The target, a YlbF family regulator from Thermanaerothrix, posed a problem of mixed chemistry. Its largely helical site set aromatic and aliphatic side chains among arginines, acids and amides, so a binder had to cover greasy patches without stranding the polar groups between them. The starting design, an 80-residue minibinder, met this surface with its N-terminal loop and its first and fourth helices. All structures and effects of mutations described here were computed, not measured.

Target sequence: MPDTSLSDPTLEATIGTQAHALATLLQATEIYQAFVQAYQAASHDERVRRLTAQIREHHAAMQRNEGDFLAHSQAQEQLMDEMNALPVMQAYRQREAEVIHLLAEVDAVISQAAGVAFARNARRSGCACGH

Starting binder sequence: MSSFLSDDDMADMFETGVNKLEKHFPGFPEGGRRLRRAYRRGLESAIEELREVIKETKDPEELALLIAFLRIMEKFARLR

The predicted pose of the binder on its target:
């Protein structure tokens, strides 16, 4: 007899409780906390905000066919280089990489225990092409 | 994770660049189709496809625009 395919409301609620507990533990890690702090620091940094606005202004000018396309593109590239060089952005990138690694480790544990690829199968299909 | 420059900003930049190339180079519509197809799989796929298009391009003016476009896409990918 196959597993009951009918949803067990108690089992579904238990899975939800365990998922919330996992999320709470992840949020309590130093890795996650450092990422949140770095994200907030970058998001509120005046230099980041100014550079983002300037990049958007060049893009808007290109959309309106105002000025030289290559000149706007070069200005955007220089502004992006400036933003990527800011210590607050470098810290954000570093902390993001650490969180991604943590989540990949969690996914590996779940996937091995479940016998199926967890994160890949949980991903929402966004593009219909080729899959 | 696009609080600085959003995925919408990147999509607008991508579409603007492809449209510019199609408008200025009548032979580019095949390149445009390839890039849009690749972009549906993600930014990194579009970057890889753009590099292939660049390898196939001989016209210096078209090449200059393609390289400028590639540089922007690569920088944006690092900001995400």
């Amino acid at each position: 007899m196959p597993d009951t395919s009918l949803s067990d409301p108690t089992l579904e609620a238990t899975i939800g409780t365990q998922a919330h507990a996992l999320a709470t533990l992840l949020q309590a890690t130093e890795i996650y906390q450092a990422f949140v702090q770095a994200y907030q620091a970058a998001s509120h940094d005046e230099r980041v905000r100014r550079l983002t606005a300037q990049i958007r202004e060049h893009h808007a000018a290109m959309q309106r066919n105002e000025g030289d396309f290559l000149a706007h593109s070069q200005a955007q590239e220089q502004l992006m280089d400036e933003m990527n060089a800011l210590p607050v952005m470098q810290a954000y990138r570093q902390r993001e990489a650490e969180v991604i690694h943590l989540l990949a480790e969690v996914d590996a544990v779940i996937s091995q225990a479940a016998g199926v690829a967890f994160a890949r199968n949980a991903r929402r299909s966004g593009c219909a092409c080729g899959h | 994770m696009s609080s600085f420059l959003s995925d919408d900003d990147m999509a607008d930049m991508f579409e603007t660049g492809v449209n510019k190339l199609e408008k200025h180079f009548p032979g580019f519509p095949e390149g445009g189709r390839r890039l849009r197809r690749a972009y549906r799989r993600g930014l990194e796929s579009a970057i890889e496809e753009l590099r292939e298009v660049i390898k196939e391009t001989k016209d210096p003016e078209e090449l200059a625009l393609l390289i400028a476009f590639l540089r922007i896409m690569e920088k944006f990918a690092r900001l995400r």

## Mutant 1: position 79

The binder's Leu79, which lay against target Met80, Met83 and Asn84, was changed to Met. After this mutation, the binder was predicted to bind more tightly, and it became the best design so far. Met79 kept both methionine contacts but left Asn84. Its flexible, unbranched chain may have fitted this greasy patch more easily.

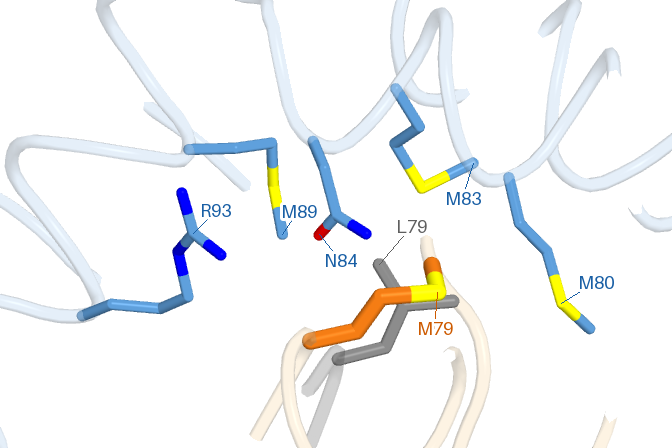
Leu79 to Met near target Met80, Met83 and Asn84, with the old side chain gray, the new one orange and target residues blue. Dashes in these pictures mark polar contacts in a single prediction; some don't hold up in repeat predictions, and the text doesn't count them.

## Mutant 2: positions 5 and 13

Leu5 to Val shortened a side chain resting on target Thr52 and Ile55, while Met13 to Leu altered one touching target His59 and Met80. In this binder, the pair sharply reduced predicted binding and was discarded. No reliable bound arrangement emerged. Shorter reach at either position might have loosened the packing.

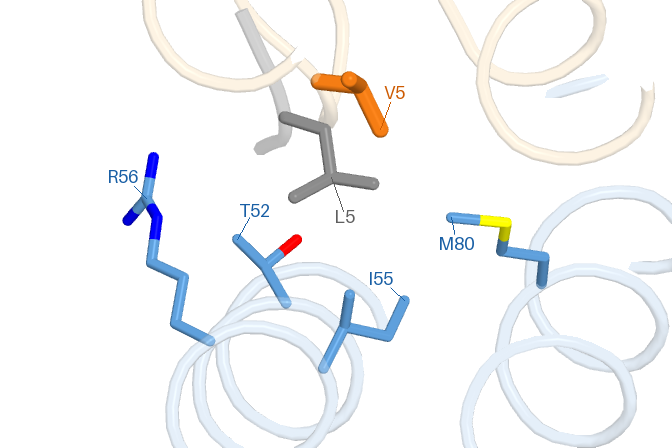
Leu5 to Val, overlaid on the earlier pose, near target Thr52 and Ile55.

## Mutant 3: positions 5 and 16

Leu5 to Trp was combined with Thr16 to Met, where threonine had touched target His59, Met62 and Gln63. The prediction was for far weaker binding, and neither was kept. The binder could not be placed with confidence; either larger side chain may have crowded the interface.

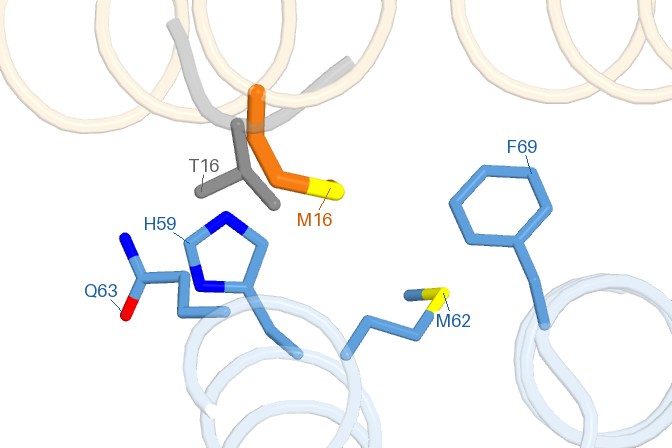
Thr16 to Met near target His59, Met62 and Gln63.

## Mutant 4: positions 5, 65, 75 and 80

The mutations were Leu5 to Lys, Leu65 to Phe, Lys75 to Tyr and Arg80 to Lys. Leu65 had contacted target Phe69 and Leu70, Lys75 had formed a salt bridge with target Asp81, and Arg80 had only grazed the surface. Together they were a large setback for predicted binding and were dropped. The pose became uncertain. Putting charge on a greasy patch and removing a salt bridge were both plausible costs.

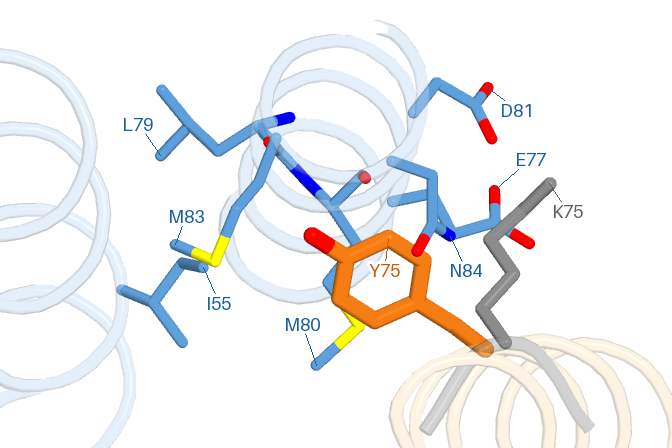
Lys75 to Tyr, overlaid on the earlier pose, near target Glu77, Met80 and Asp81.

## Mutant 5: position 9

Asp9 to Glu lengthened the binder's salt-bridge partner for target Arg56. After this mutation, the binder was expected to bind far more loosely, so Asp9 stayed. The bridge survived, but the pose shifted. Binder Asp12 and Lys20 gained hydrogen bonds, while Ser2 and Ser3 lost contacts with target Arg56, Ser43 and Arg49. In this sequence, the longer acid may have displaced the N-terminal loop.

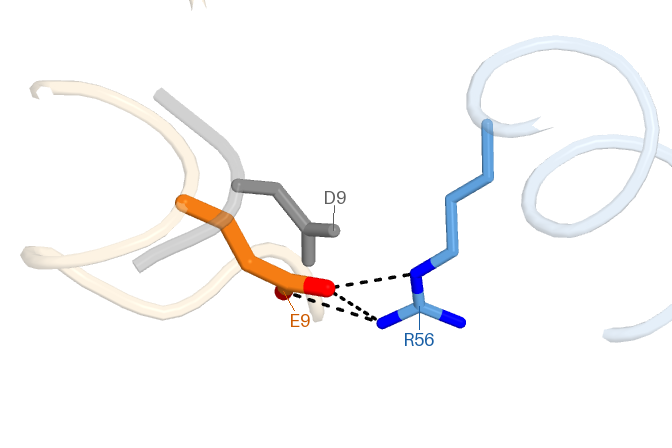
Asp9 to Glu beside target Arg56.

## Mutant 6: positions 5, 20, 68 and 80

Leu5 to Ile came with Lys20 to Val, Ala68 to Val and Arg80 to Thr. Lys20 had leaned on target Phe69, and Ala68 had brushed target Leu70 and Ser73. The combination greatly reduced modelled binding and was rejected. No dependable complex remained to explain why, although all four replacements branch near the backbone, which can restrict packing.

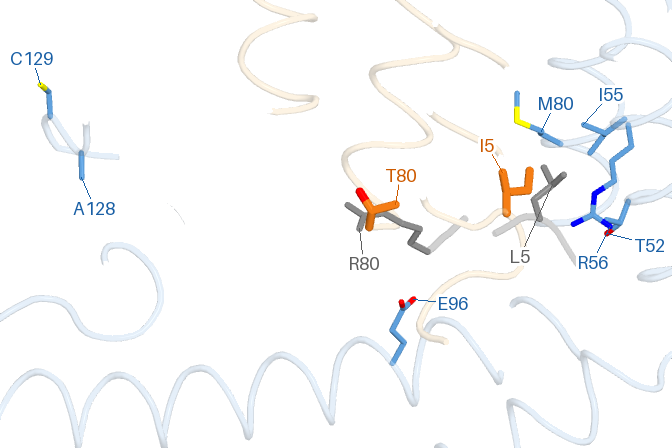
Leu5 to Ile and Arg80 to Thr, with target Thr52, Ile55 and Glu96.

## Mutant 7: positions 3, 5, 68 and 80

This mutant carried Ser3 to Asp, Leu5 to Val, Ala68 to Glu and Arg80 to Tyr. Ser3 had hydrogen-bonded to target Ser43 and Thr52 and touched target Arg49. The calculation indicated much weaker binding, and the set was discarded. Placement was again unreliable. Every mutant replacing Leu5 had fared badly, suggesting a close fit there, though none changed it alone.

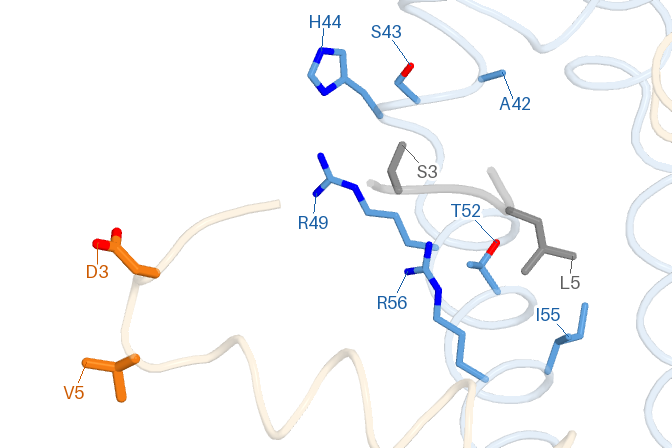
Leu5 to Val and Ser3 to Asp, overlaid on the earlier pose, near target Ser43, Arg49, Thr52 and Ile55.

## Mutant 8: positions 9 and 16

Asp9 to Trp replaced the acid paired with target Arg56, and Thr16 to Gln altered the contact with target His59, Met62 and Gln63. Introduced together, they were a severe setback for computed binding and were not retained. No trustworthy pose was found. Tryptophan cannot form a salt bridge, but the longer glutamine may also have contributed.

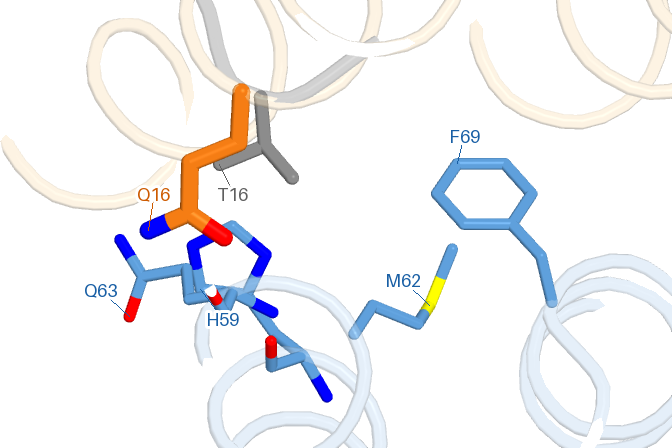
Thr16 to Gln, overlaid on the earlier pose, near target His59, Met62 and Gln63.

## Mutant 9: positions 12, 20, 41 and 80

Asp12 to Arg, beside target His59, accompanied Lys20 to Val, Arg41 to Met and Arg80 to Tyr. Arg41 had made no consistent target contact. After these mutations, the binder was predicted to bind much more loosely, and all were dropped. The complex was poorly defined. One possibility was that arginine was too large for position 12.

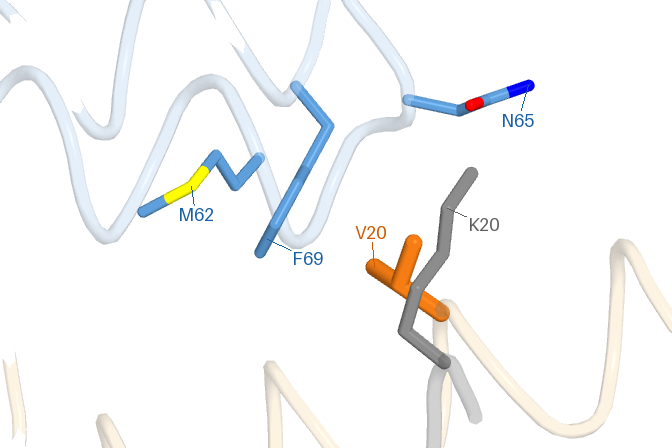
Lys20 to Val near target Met62, Asn65 and Phe69.

## Mutant 10: position 64

Ala64, which only skimmed target Leu70, was changed to Ile. In this binder, the mutation greatly reduced predicted binding, so alanine stayed. Ile64 did pack against Leu70, and binder Lys20 gained a hydrogen bond to target Asn65, while Ser3 lost contact with target Arg49. These small changes did not explain so large a loss.

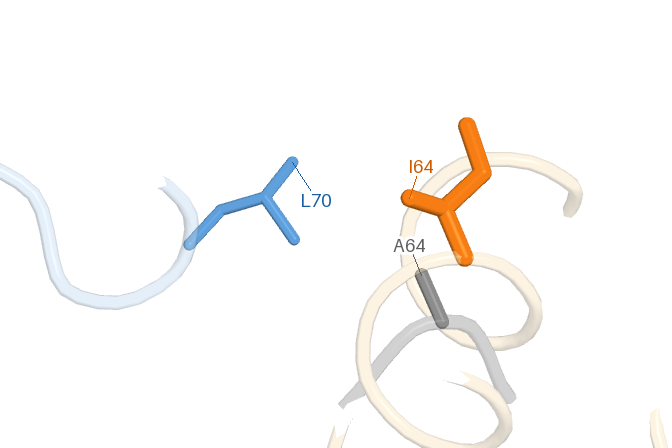
Ala64 to Ile beside target Leu70.

## Mutant 11: positions 2 and 12

Ser2 to Pro altered a residue whose backbone hydrogen-bonded to target Arg56, and Asp12 to Ser shortened one lying against target His59. The prediction was for enhanced binding, making this the best design so far. Ser12 hydrogen-bonded to target His59 and Gln63, while Pro2 only brushed Arg56. A small hydroxyl plausibly suited that polar pair, and proline may have stiffened the loop, but their effects were not separated.

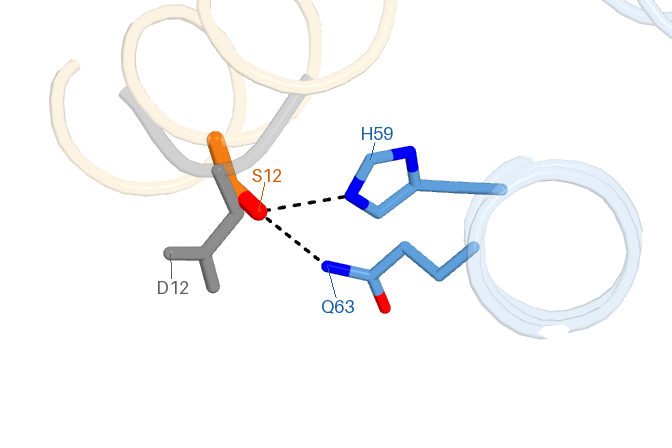
Asp12 to Ser near target His59 and Gln63.

## Mutant 12: positions 1, 9, 75 and 78

The mutations were Met1 to Ile, Asp9 to Arg, Lys75 to Met and Arg78 to Ala. Met1 and Arg78 had made backbone hydrogen bonds to target Tyr39 and Arg93, respectively, and Asp9 and Lys75 had formed salt bridges. The set was a major setback for predicted binding and was discarded. The pose was unresolved. Losing both bridges and placing a positive charge opposite target Arg56 offered a likely explanation.

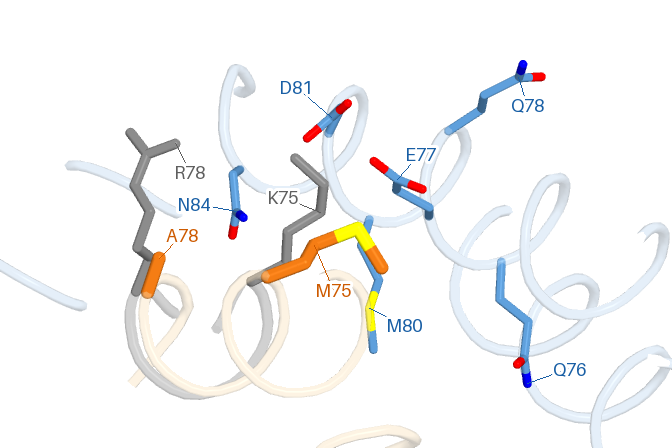
Lys75 to Met and Arg78 to Ala, overlaid on the earlier pose, near target Glu77, Asp81 and Asn84.

## Mutant 13: positions 3, 16, 65 and 78

Ser3 to Phe, Thr16 to Ser, Leu65 to Ala and Arg78 to Trp changed residues contacting, among others, target Ser43, Met62, Phe69 and Arg93, respectively. Afterwards, the binder was expected to bind far more loosely, and none was kept. Its placement was uncertain. The new rings may have clashed, or the trimmed side chains may have left gaps.

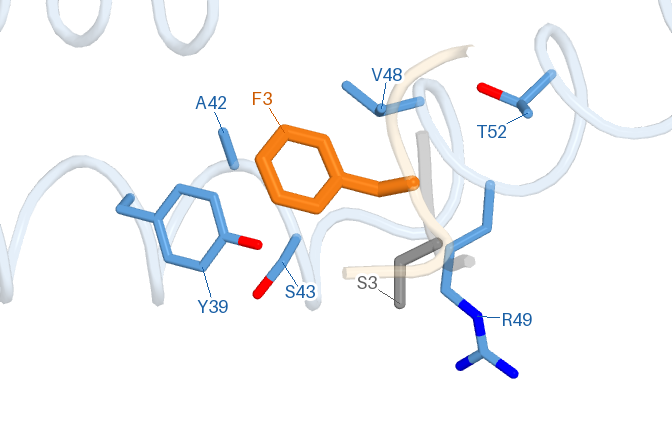
Ser3 to Phe near target Ser43, Arg49 and Thr52.

## Mutant 14: positions 3, 17, 68 and 78

Ser3 to Ala and Arg78 to Lys came with Gly17 to His and Ala68 to Gln. Gly17 had scarcely reached target Phe69, and Ala68 had grazed target Leu70 and Ser73. In this binder, the combination boosted predicted binding, giving a new best design so far.

His17 packed against target Phe69 and hydrogen-bonded to Ser73. Gln68 lay along target Leu70, Ser73 and Gln74, hydrogen-bonding to Ser73 and Glu77. Ala3 gave up the hydrogen bond to target Ser43, and Lys78 kept the backbone bond to target Arg93. Filling open space with hydrogen-bonding side chains probably helped, though no mutation was isolated.

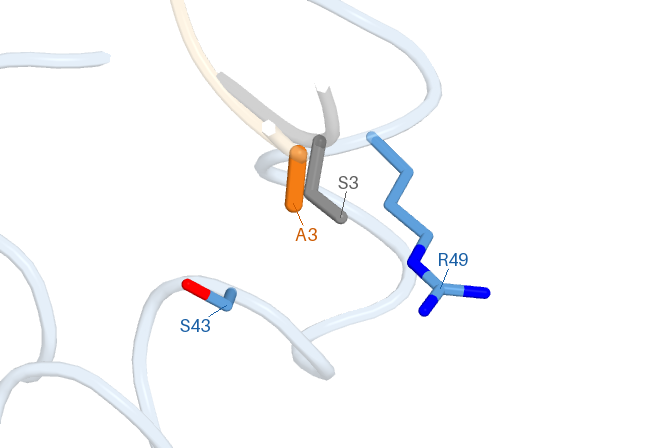
Ser3 to Ala near target Ser43 and Arg49.

## Mutant 15: positions 1 and 13

Met1 to Glu changed a residue now skimming target Arg56, and Met13 to Ile one touching target His59 and Met80. The calculation indicated essentially unchanged binding, so the pair was not adopted. Glu1 formed a salt bridge with Arg56, while Ile13 kept His59 but lost Met80. The gain and loss may have cancelled.

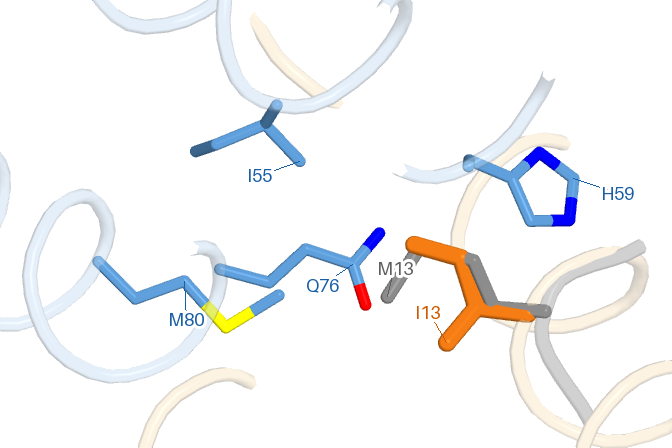
Met13 to Ile near target His59 and Met80.

## Mutant 16: positions 1, 9, 20 and 80

Met1 to Glu and Asp9 to Glu, both beside target Arg56, joined Lys20 to Glu, against target Phe69, and Arg80 to Gln, at the rim near target Glu96. Together they were an improvement for predicted binding and were carried forward.

Glu1 and Glu9 both formed salt bridges with target Arg56, and the Glu1 backbone hydrogen-bonded to target Arg49. Glu20 still touched Phe69, and binder Lys23 gained a hydrogen bond to target Asn65. Glu9 had been costly alone, so its effect apparently depended on the surrounding sequence, perhaps on how the loop was anchored.

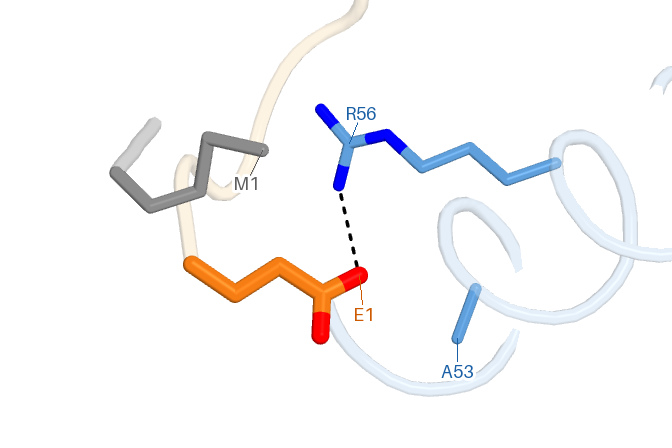
Met1 to Glu near target Ala53 and Arg56.

## Mutant 17: positions 1, 3, 13 and 20

The mutations were Glu1 to Pro, Ala3 to Pro, Met13 to Phe and Glu20 to Lys. Glu1 had held target Arg49 and Arg56, Ala3 had touched target Ser43, Arg49 and Thr52, Met13 target Ile55 and His59, and Glu20 target Phe69. After these changes, the binder was predicted to bind more loosely, and they were rejected.

Phe13 additionally reached target Gln76 and Met80, and Lys20 hydrogen-bonded to target Asn65. However, Pro1 made no lasting contact, and Pro3 lost the backbone bond to target Thr52. A less secure loop probably outweighed the added packing.

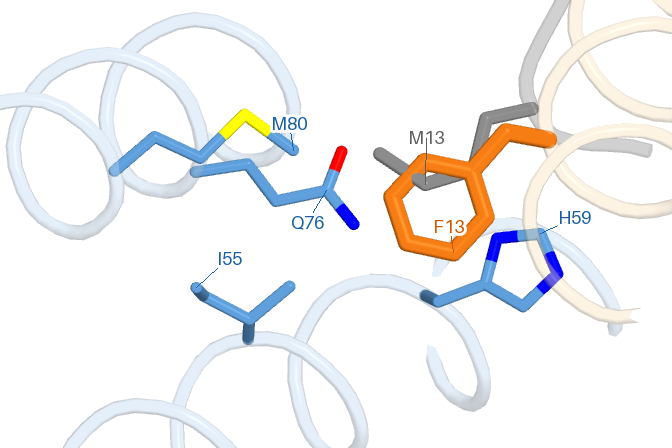
Met13 to Phe near target Ile55, His59, Gln76 and Met80.

## What the predictions favored

The best design overall was mutant 16, which also carried the mutations of mutants 1, 11 and 14. It was predicted to bind far better than the start, with a confidently modelled interface.

Final binder sequence: EPAFLSDDEMASMFETHVNELEKHFPGFPEGGRRLRRAYRRGLESAIEELREVIKETKDPEELALLIQFLRIMEKFAKMQ

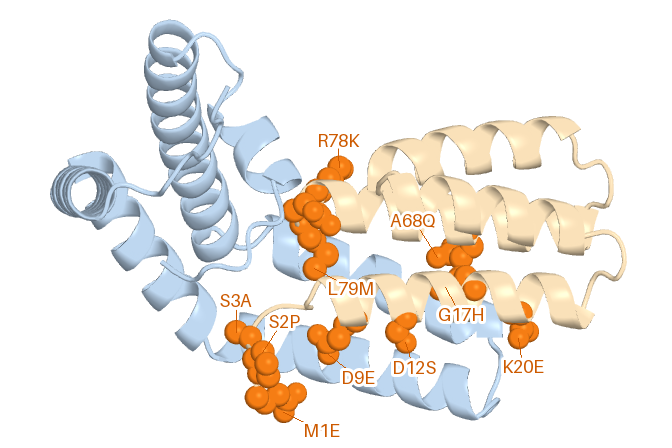
The final complex, with the target pale blue, the binder pale orange and side chains differing from the start as orange spheres.

The predictions favored a binder that anchored its N-terminal loop. Phe4, never varied, sat among target Tyr39, Ala42, Val48, Met89 and Tyr92, Leu5 covered target Thr52 and Ile55, and acids at positions 1 and 9 engaged target Arg56.

On the binder's first helix, they favored small hydroxyl-bearing residues at 12 and 16 facing target His59, a hydrophobic chain at 13, and histidine at 17 against target Phe69 and Ser73. On the fourth, they favored glutamine at 68 for target Ser73 and Glu77, lysine at 75 for target Asp81, and methionine at 79 for target Met80.

The clearest thing to avoid was isoleucine at 64, while glutamate at 9 was costly without its later companions. Replacing Leu5, Thr16, Leu65 or Lys75, or removing the acid at 9, always accompanied large predicted losses, although only in combinations that left the individual costs uncertain.